# Reading a nanobody interface with a MoaB/Mog protein

The starting design is a nanobody that lies across a strand and neighboring helices of its target, a MoaB/Mog domain-containing protein from Thermocladium. Every structure and binding verdict here comes from computation, not experiment.

Target sequence: MFKPSHESPRVEPVFGILIISDSRFRQYLNEGNYGDESGSAAMELLHGVGRTYNPVLVPNNPDSIRGAIATLQSMGANVIITIGGTGVGKRDITVDVVGKLCDKRVDGFGEAFRRLSEAELGPHAFMSRACACVVGDSIIFCLPGSPGAVKLAINSLIKPVILHLLGELIR

Starting nanobody, numbered sequentially along the chain: QVQLQESGGGLVQAGGSLRLSCAASGSISIDDTQGWYRQAPGKQRELVAVIQFNTLIIADSVKGRFTISRDNAKNTVYLQMDSLRPEDTAVYYCNALDQVYKPGSYWGQGTQVTVSS

Here is the predicted structure of the unmutated complex.
């Protein structure tokens, strides 16, 4: 029978998924449902990695984004993945909202994401403002809205490092 | 499961006030989306006011006249309607959306608000 380790306690991932989309939000209010390829892809890929809440949808509204992040954190999410609002358009505000909450930027995430994206997008990869930020006791990854971007970020970047990253946050 | 019960509707003269209540039985996710819609005869249901994660979304047609609030201890959402006009006449429906724990859309049966001139 193994004795417990004397190492620091491991931090288990608890994932929150936040979808930011005006059109999906209007559909949700009107119909009680919406199409959710990217959130579903995230849920599927994070299965078995850690507890994952069902995706939460908000419009492109700074207070809604902040409120959803705070709510997910109060529920215990220490990894929050935002989907949408990472472009350079007028309504693309996710990165700007999260940036104002940001305690520490994790610049290497966005750099790696854009480098990996070049294989499919060529030079258009630089138009994404995908990023990662430490906010309180959570890491927030801001991803583009496409299922392909979500799959790339989760499989190639987030899953390989998330346990180590969370351990670093509590040191 | 979740059941919503509206109260507070009725007949009121233009310029008057009403307060609608929506009591929920059962558990709804903390701070998810709750609010009010209305449907006038021959018209489509329209959003009136919603609280989502402590953020207020209020329709332009009622801004400055209607206020939405939530009492989490009583599991109740309120719509305060001031400066009522005949065009506010409609059936008002309470709605609650839970996206996280028990995903679903839940509707009350509606309460009639009639504003006389």
């Amino acid at each position: 029978m193994f004795k417990p380790s004397h190492e620091s306690p491991r931090v288990e991932p608890v994932f929150g998924i936040l979808i930011i989309s005006d059109s999906r939000f209007r559909q949700y209010l009107n119909e009680g449902n919406y199409g959710d390829e990217s959130g579903s892809a995230a849920m599927e890929l994070l299965h078995g990695v850690g507890r994952t809440y069902n995706p939460v949808l908000v419009p492109n509204n700074p207070d809604s984004i902040r409120g959803a992040i705070a709510t997910l954190q109060s529920m215990g999410a220490n990894v929050i993945i935002t989907i949408g609002g990472t472009g350079v358009g007028k309504r693309d505000i996710t990165v700007d909202v999260v940036g104002k909450l940001c305690d520490k930027r994790v610049d290497g995430f966005g750099e790696a994401f854009r480098r990996l994206s070049e294989a499919e997008l060529g030079p258009h990869a630089f138009m994404s403002r995908a990023c990662a930020c430490v906010v309180g006791d959570s890491i927030i990854f801001c991803l583009p809205g496409s299922p392909g971007a979500v799959k790339l970020a989760i499989n190639s970047l987030i899953k390989p490092v998330i346990l180590h990253l969370l351990g670093e946050l509590i040191r | 499961q979740v059941q919503l019960q509206e109260s507070g509707g009725g007949l009121v003269q233009a310029g008057g006030s009403l307060r609608l209540s929506c009591a929920a039985s059962g558990s709804i996710s903390i701070d998810d989306t709750q609010g009010w819609y209305r449907q006038a005869p021959g018209k489509q249901r329209e959003l009136v006011a919603v609280i989502q994660f402590n953020t207020l979304i209020i329709a332009d047609s009622v801004k400055g006249r209607f206020t939405i609030s939530r009492d989490n201890a009583k599991n109740t959402v309120y719509l305060q309607m001031d400066s009522l006009r005949p065009e506010d006449t409609a059936v008002y429906y309470c709605n609650a959306l839970d996206q996280v724990y028990k995903p679903g859309s839940y509707w009350g049966q509606g309460t009639q608000v009639t504003v006389s001139s």

The nanobody's Gln52 (CDR2) and Gln99 (CDR3) hydrogen-bond to the backbone of target Leu57, in the strand, and its framework Tyr37 to the backbone of target Leu29. Its Phe53 and Val100 reach the helix bearing Thr71 and Met75, while its Ile57 and Leu97 meet the helix bearing Phe25 and Tyr28.

Each candidate alters the template, meaning the best design so far, and is compared with it.

## CDR2 and CDR3 across the site

Q: What happens on changing glutamine 52 to leucine in CDR2?

A: The candidate ranks far worse, with no reliable pose. Glutamine contacts target Phe25 and Val58 and hydrogen-bonds to the Leu57 backbone. Leucine's side chain cannot supply that bond, which may explain the loss.

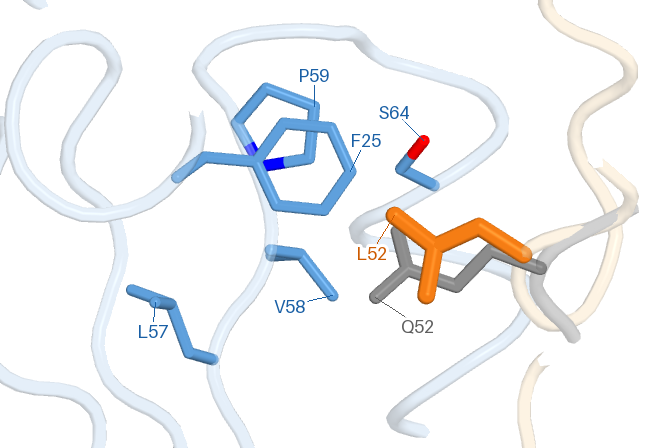
Glutamine 52 (gray) to leucine (orange), overlaid on the earlier pose, with target Phe25, Leu57 and Val58 in blue. Dashes in these pictures mark polar contacts in a single prediction; the text counts only contacts that most of the models share.

Q: What about leucine 97 to phenylalanine in CDR3?

A: The ranking hardly moves, so leucine stays. The ring keeps leucine's contacts with target Tyr28 and Leu29 and adds Gly32, apparently to little benefit.

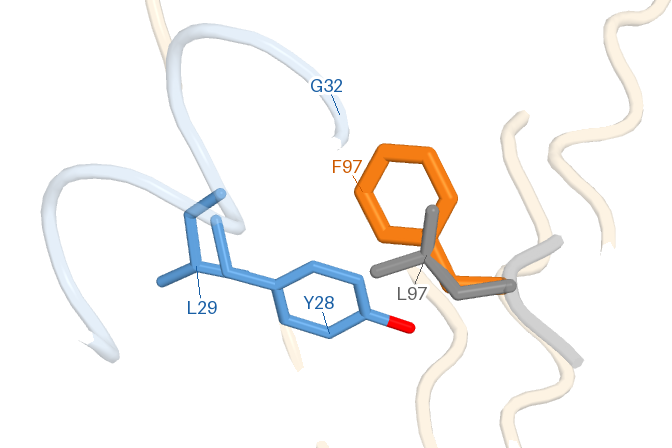
Leucine 97 to phenylalanine, with target Tyr28, Leu29 and Gly32.

Q: How does valine 100 to leucine, also in CDR3, fare?

A: It is predicted to boost binding and enters the template. Valine touches target Met75; leucine also reaches Val56, plausibly filling more of the hydrophobic space between helix and strand.

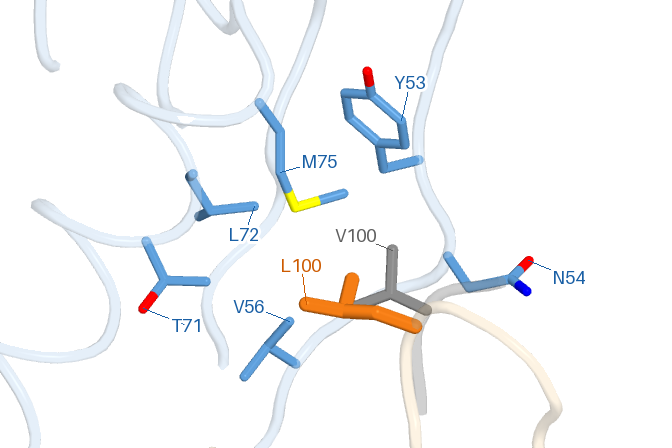
Valine 100 to leucine, with target Val56, Leu72 and Met75.

Q: And serine 105 to leucine, further along CDR3?

A: The modelled interaction gets weaker. Serine only grazes target Gly32, whereas leucine presses against it and the pose shifts. The added bulk may disturb the fit.

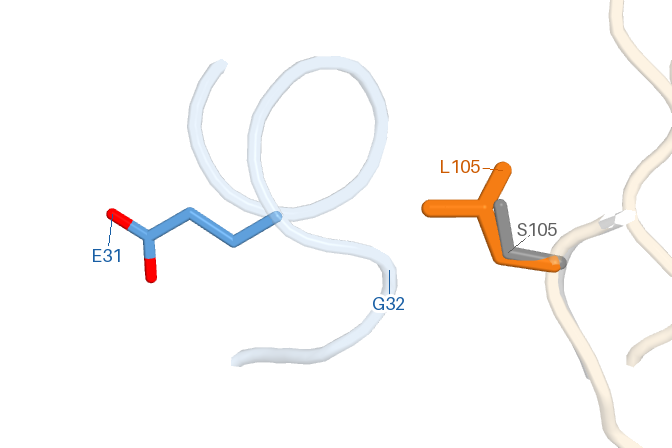
Serine 105 to leucine, with target Glu31 and Gly32.

Q: What follows from glutamine 52 to methionine?

A: This is computed to be highly unfavorable, and no trustworthy pose emerges. Methionine is flexible but, like leucine, cannot replace glutamine's hydrogen bond to target Leu57. Both results suggest a need for the polar amide.

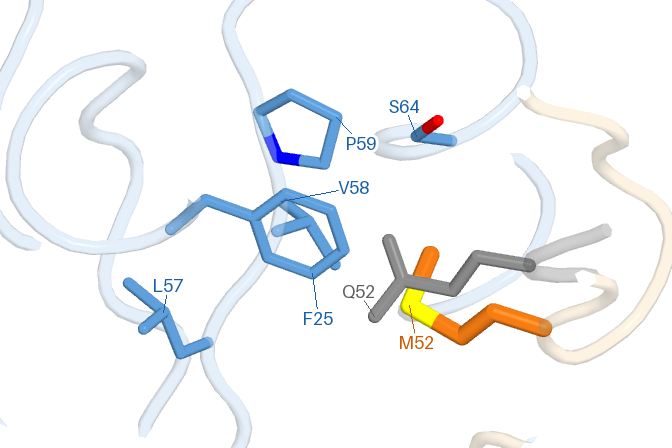
Glutamine 52 to methionine, with target Phe25, Leu57 and Val58.

## Along the three binding loops

Q: Suppose we combine aspartate 31 to alanine in CDR1 with threonine 55 to tyrosine in CDR2?

A: The candidate ranks better and becomes the template. Neither residue at 31 makes lasting target contact. Threonine only skims target Asn61, Asp63 and Ser64, while tyrosine rests against Pro59 and Asn61. The ring's broader surface may help, but neither substitution is tested alone.

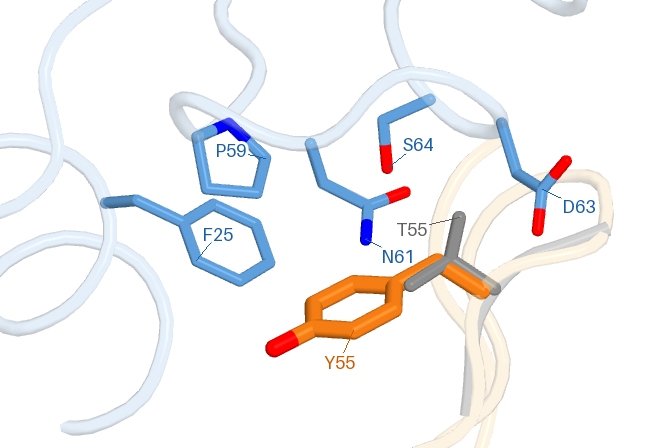
Threonine 55 to tyrosine, with target Pro59, Asn61 and Asp63.

Q: What does leucine 100 to aspartate do?

A: It is predicted to destabilize the complex greatly. Contacts with target Val56 and Met75 give way to a backbone hydrogen bond with Asn54. A charged carboxylate probably suits this greasy patch poorly.

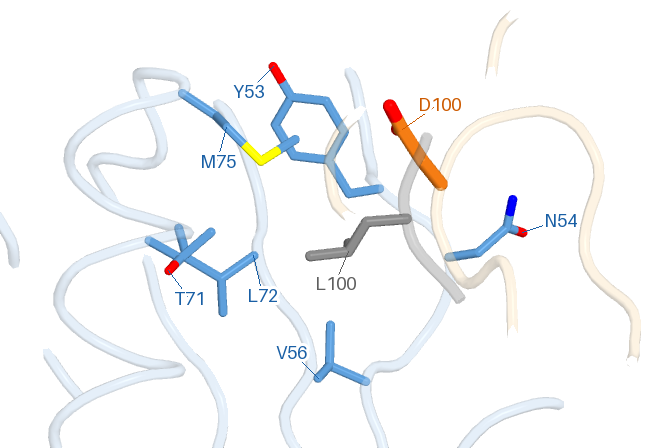
Leucine 100 to aspartate, with target Asn54, Val56 and Met75.

Q: Now take phenylalanine 53 to aspartate and tyrosine 55 to aspartate, both in CDR2. What results?

A: The pair ranks far worse, leaving the pose uncertain. Phe53 normally covers target Ser64, Gly67, Ala68 and Thr71, and Tyr55 covers Pro59 and Asn61. Losing ring surface and adding charge near target Asp63 could both hurt; the two positions' shares are unknown.

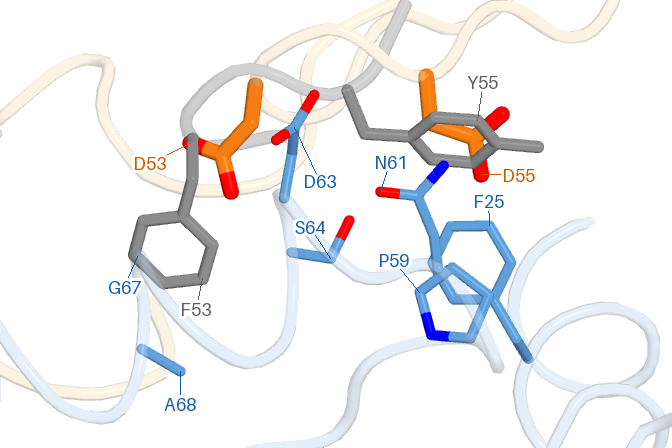
Phenylalanine 53 and tyrosine 55 to aspartate, with target Pro59, Asp63, Gly67 and Ala68.

Q: What comes of threonine 33 to isoleucine in CDR1?

A: The modelled interaction gets much stronger, and the template takes it up. Threonine brushes target Phe25, Tyr28 and Leu29; isoleucine settles against both aromatic rings, which likely prefer hydrocarbon to a hydroxyl. The nanobody's Tyr55 also gains contact with Phe25, and its Asn95 a hydrogen bond to Tyr28.

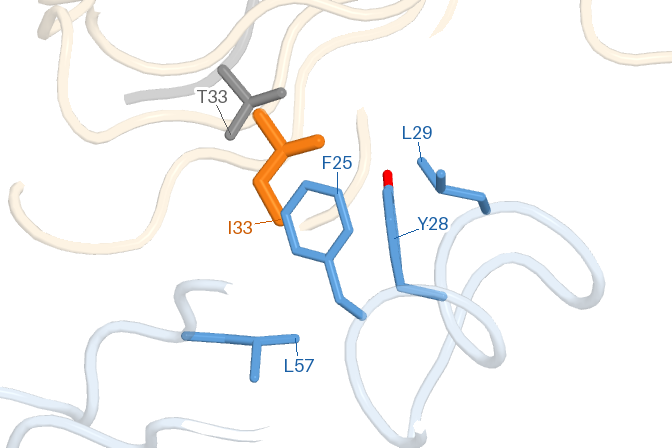
Threonine 33 to isoleucine, with target Phe25, Tyr28 and Leu29.

## CDR3 beside target Tyr28

Q: How do leucine 97 to lysine, tyrosine 101 to leucine and serine 105 to asparagine fare together?

A: They rank about level with the template, which stands. Lysine keeps the contact with target Tyr28. Leu101 retains little of tyrosine's contact with target Met75, and Asn105 loses the hydrogen bond serine now makes to Tyr28. New contacts, such as nanobody Leu100 with target Leu72, may compensate.

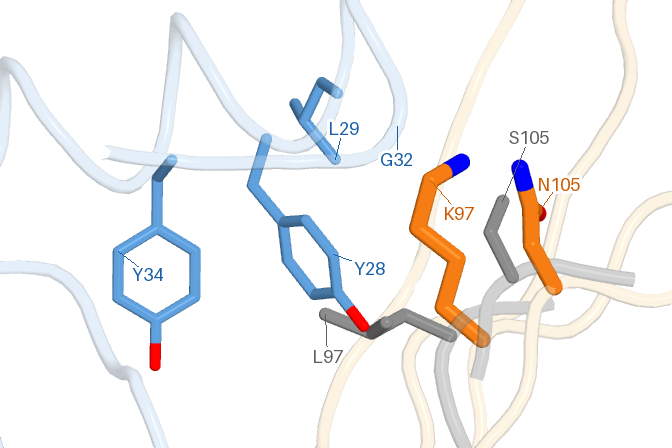
Leucine 97 to lysine and serine 105 to asparagine, with target Tyr28 and Gly32.

Q: And leucine 97 to lysine alone?

A: Predicted binding is essentially unchanged, and the template stays. Lysine's long hydrocarbon stem can presumably lie along target Tyr28 as leucine does, with its charge left in water.

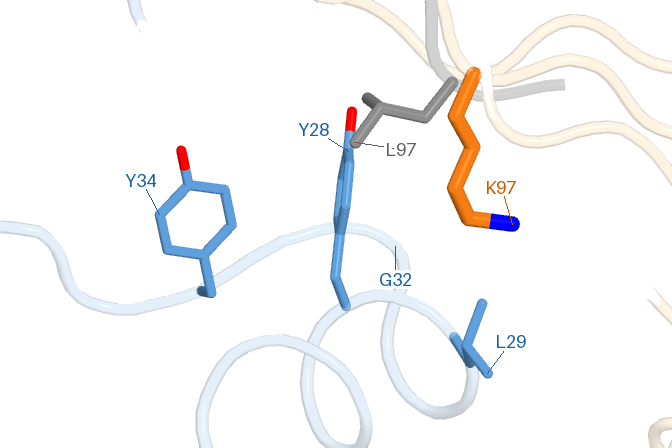
Leucine 97 to lysine, with target Tyr28, Leu29 and Gly32.

Q: What about leucine 97 to proline?

A: It is predicted to diminish binding sharply. Position 97 loses target Tyr28, the pose shifts, and nanobody Gln99 leaves target Val56. Proline's constrained backbone may reshape the loop.

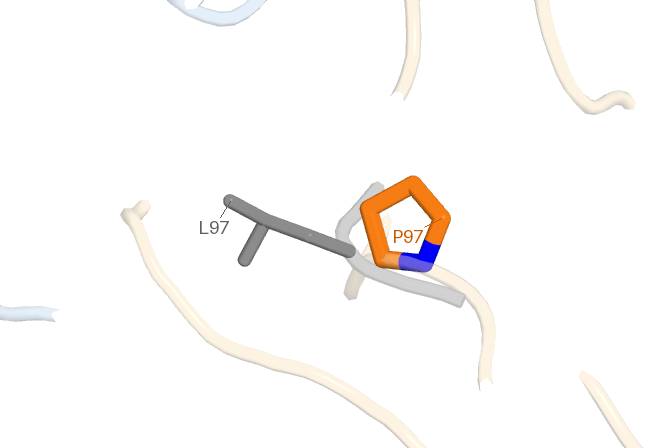
Leucine 97 to proline, with the old binder overlaid on the new pose and no target residue near enough to draw.

## The flanks of CDR2 and CDR3

Q: Where does isoleucine 57 to tryptophan, in CDR2, lead?

A: To a worse ranking. Isoleucine leans on target Phe25, but tryptophan finds no consistent partner, perhaps because its large ring cannot fit the same space.

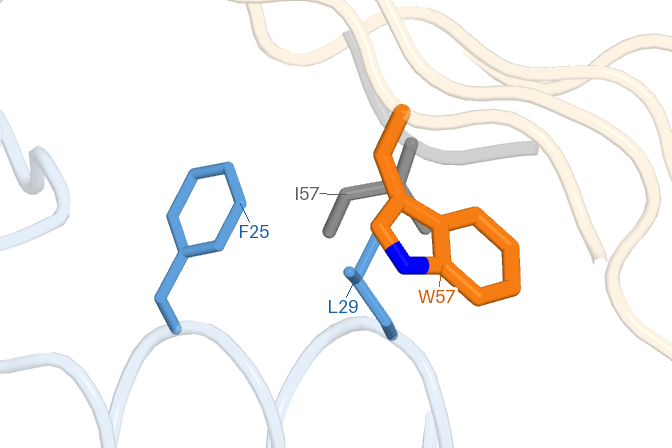
Isoleucine 57 to tryptophan, with target Phe25 and Leu29.

Q: What if CDR3 carries leucine 97 to lysine, aspartate 98 to isoleucine and tyrosine 101 to leucine?

A: The combination is computed to be favorable, and all three join the template. Lys97 keeps target Tyr28, which Ile98 lightly touches where aspartate had no stable contact. Leu101 adds target Tyr53 to the Met75 contact, and nanobody Leu100 gains a backbone-to-backbone hydrogen bond with target Asn54. Lysine alone makes little difference, which points toward the other substitutions without isolating either.

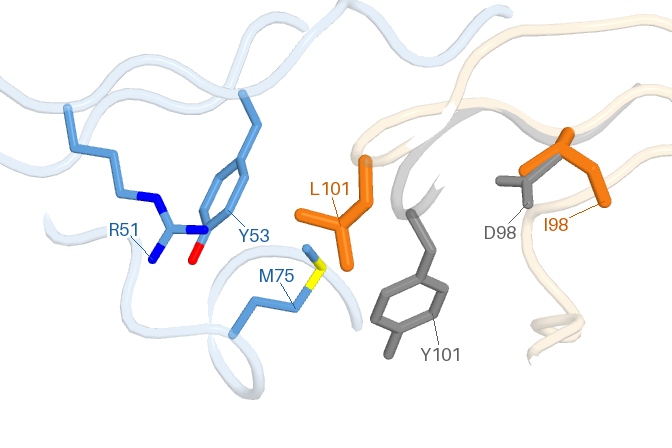
Tyrosine 101 to leucine and aspartate 98 to isoleucine, with target Arg51, Tyr53 and Met75.

Q: How does lysine 97 to threonine compare?

A: It ranks worse. Both residues meet target Tyr28, so the contacts offer no clear explanation. Threonine may cover the ring less well than the longer leucine, phenylalanine or lysine.

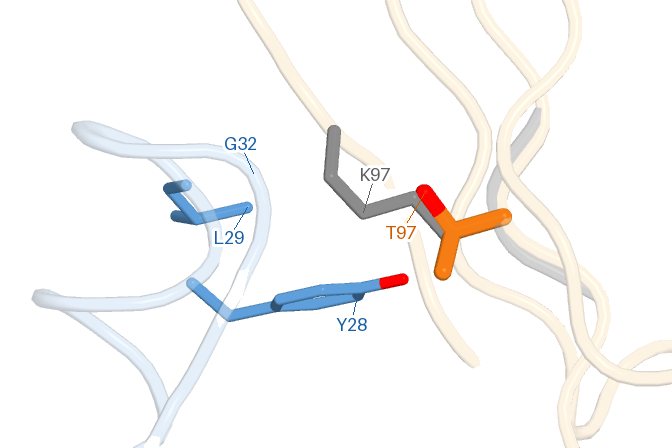
Lysine 97 to threonine, with target Tyr28, Leu29 and Gly32.

Q: What is the effect of valine 50 to threonine in CDR2?

A: The modelled interaction holds roughly steady, and valine stays. The two side chains are similar in shape, and both contact target Leu29.

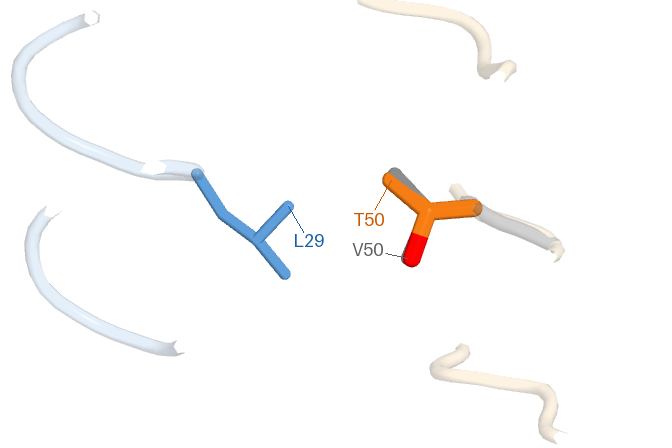
Valine 50 to threonine, with target Leu29.

## What the target wants

The best design overall ranks far better than the start and has a confidently predicted interface. It carries the substitutions to Ala31, Ile33, Tyr55, Lys97, Ile98, Leu100 and Leu101.

Final nanobody: QVQLQESGGGLVQAGGSLRLSCAASGSISIADIQGWYRQAPGKQRELVAVIQFNYLIIADSVKGRFTISRDNAKNTVYLQMDSLRPEDTAVYYCNAKIQLLKPGSYWGQGTQVTVSS

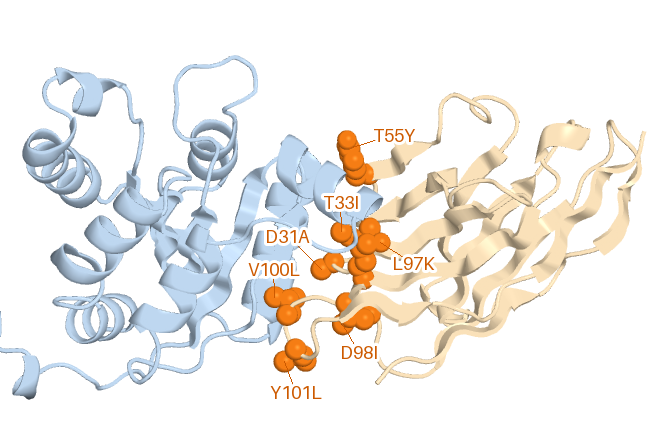
The final complex, with the target pale blue, the nanobody pale orange and its substituted side chains as orange spheres.

The predictions favor hydrophobic coverage around polar anchors. On the nanobody, they favor isoleucine at 33 against target Phe25 and Tyr28, isoleucine at 57 beside Phe25, and leucine at 100 against Val56 and Met75. Glutamine is preferred at 52, bonded to the target's Leu57 backbone; the backbone bonds from nanobody Gln99 and Tyr37 persist but go untested.

Aromatic rings at nanobody positions 53 and 55 are favored as a pair, and Ile98 and Leu101 as part of a combination. Position 97 accepts several longer side chains beside target Tyr28, and position 50 takes valine or threonine.

The predictions argue against leucine or methionine at 52, aspartate at 100 or at 53 and 55 together, proline or threonine at 97, tryptophan at 57 and leucine at 105.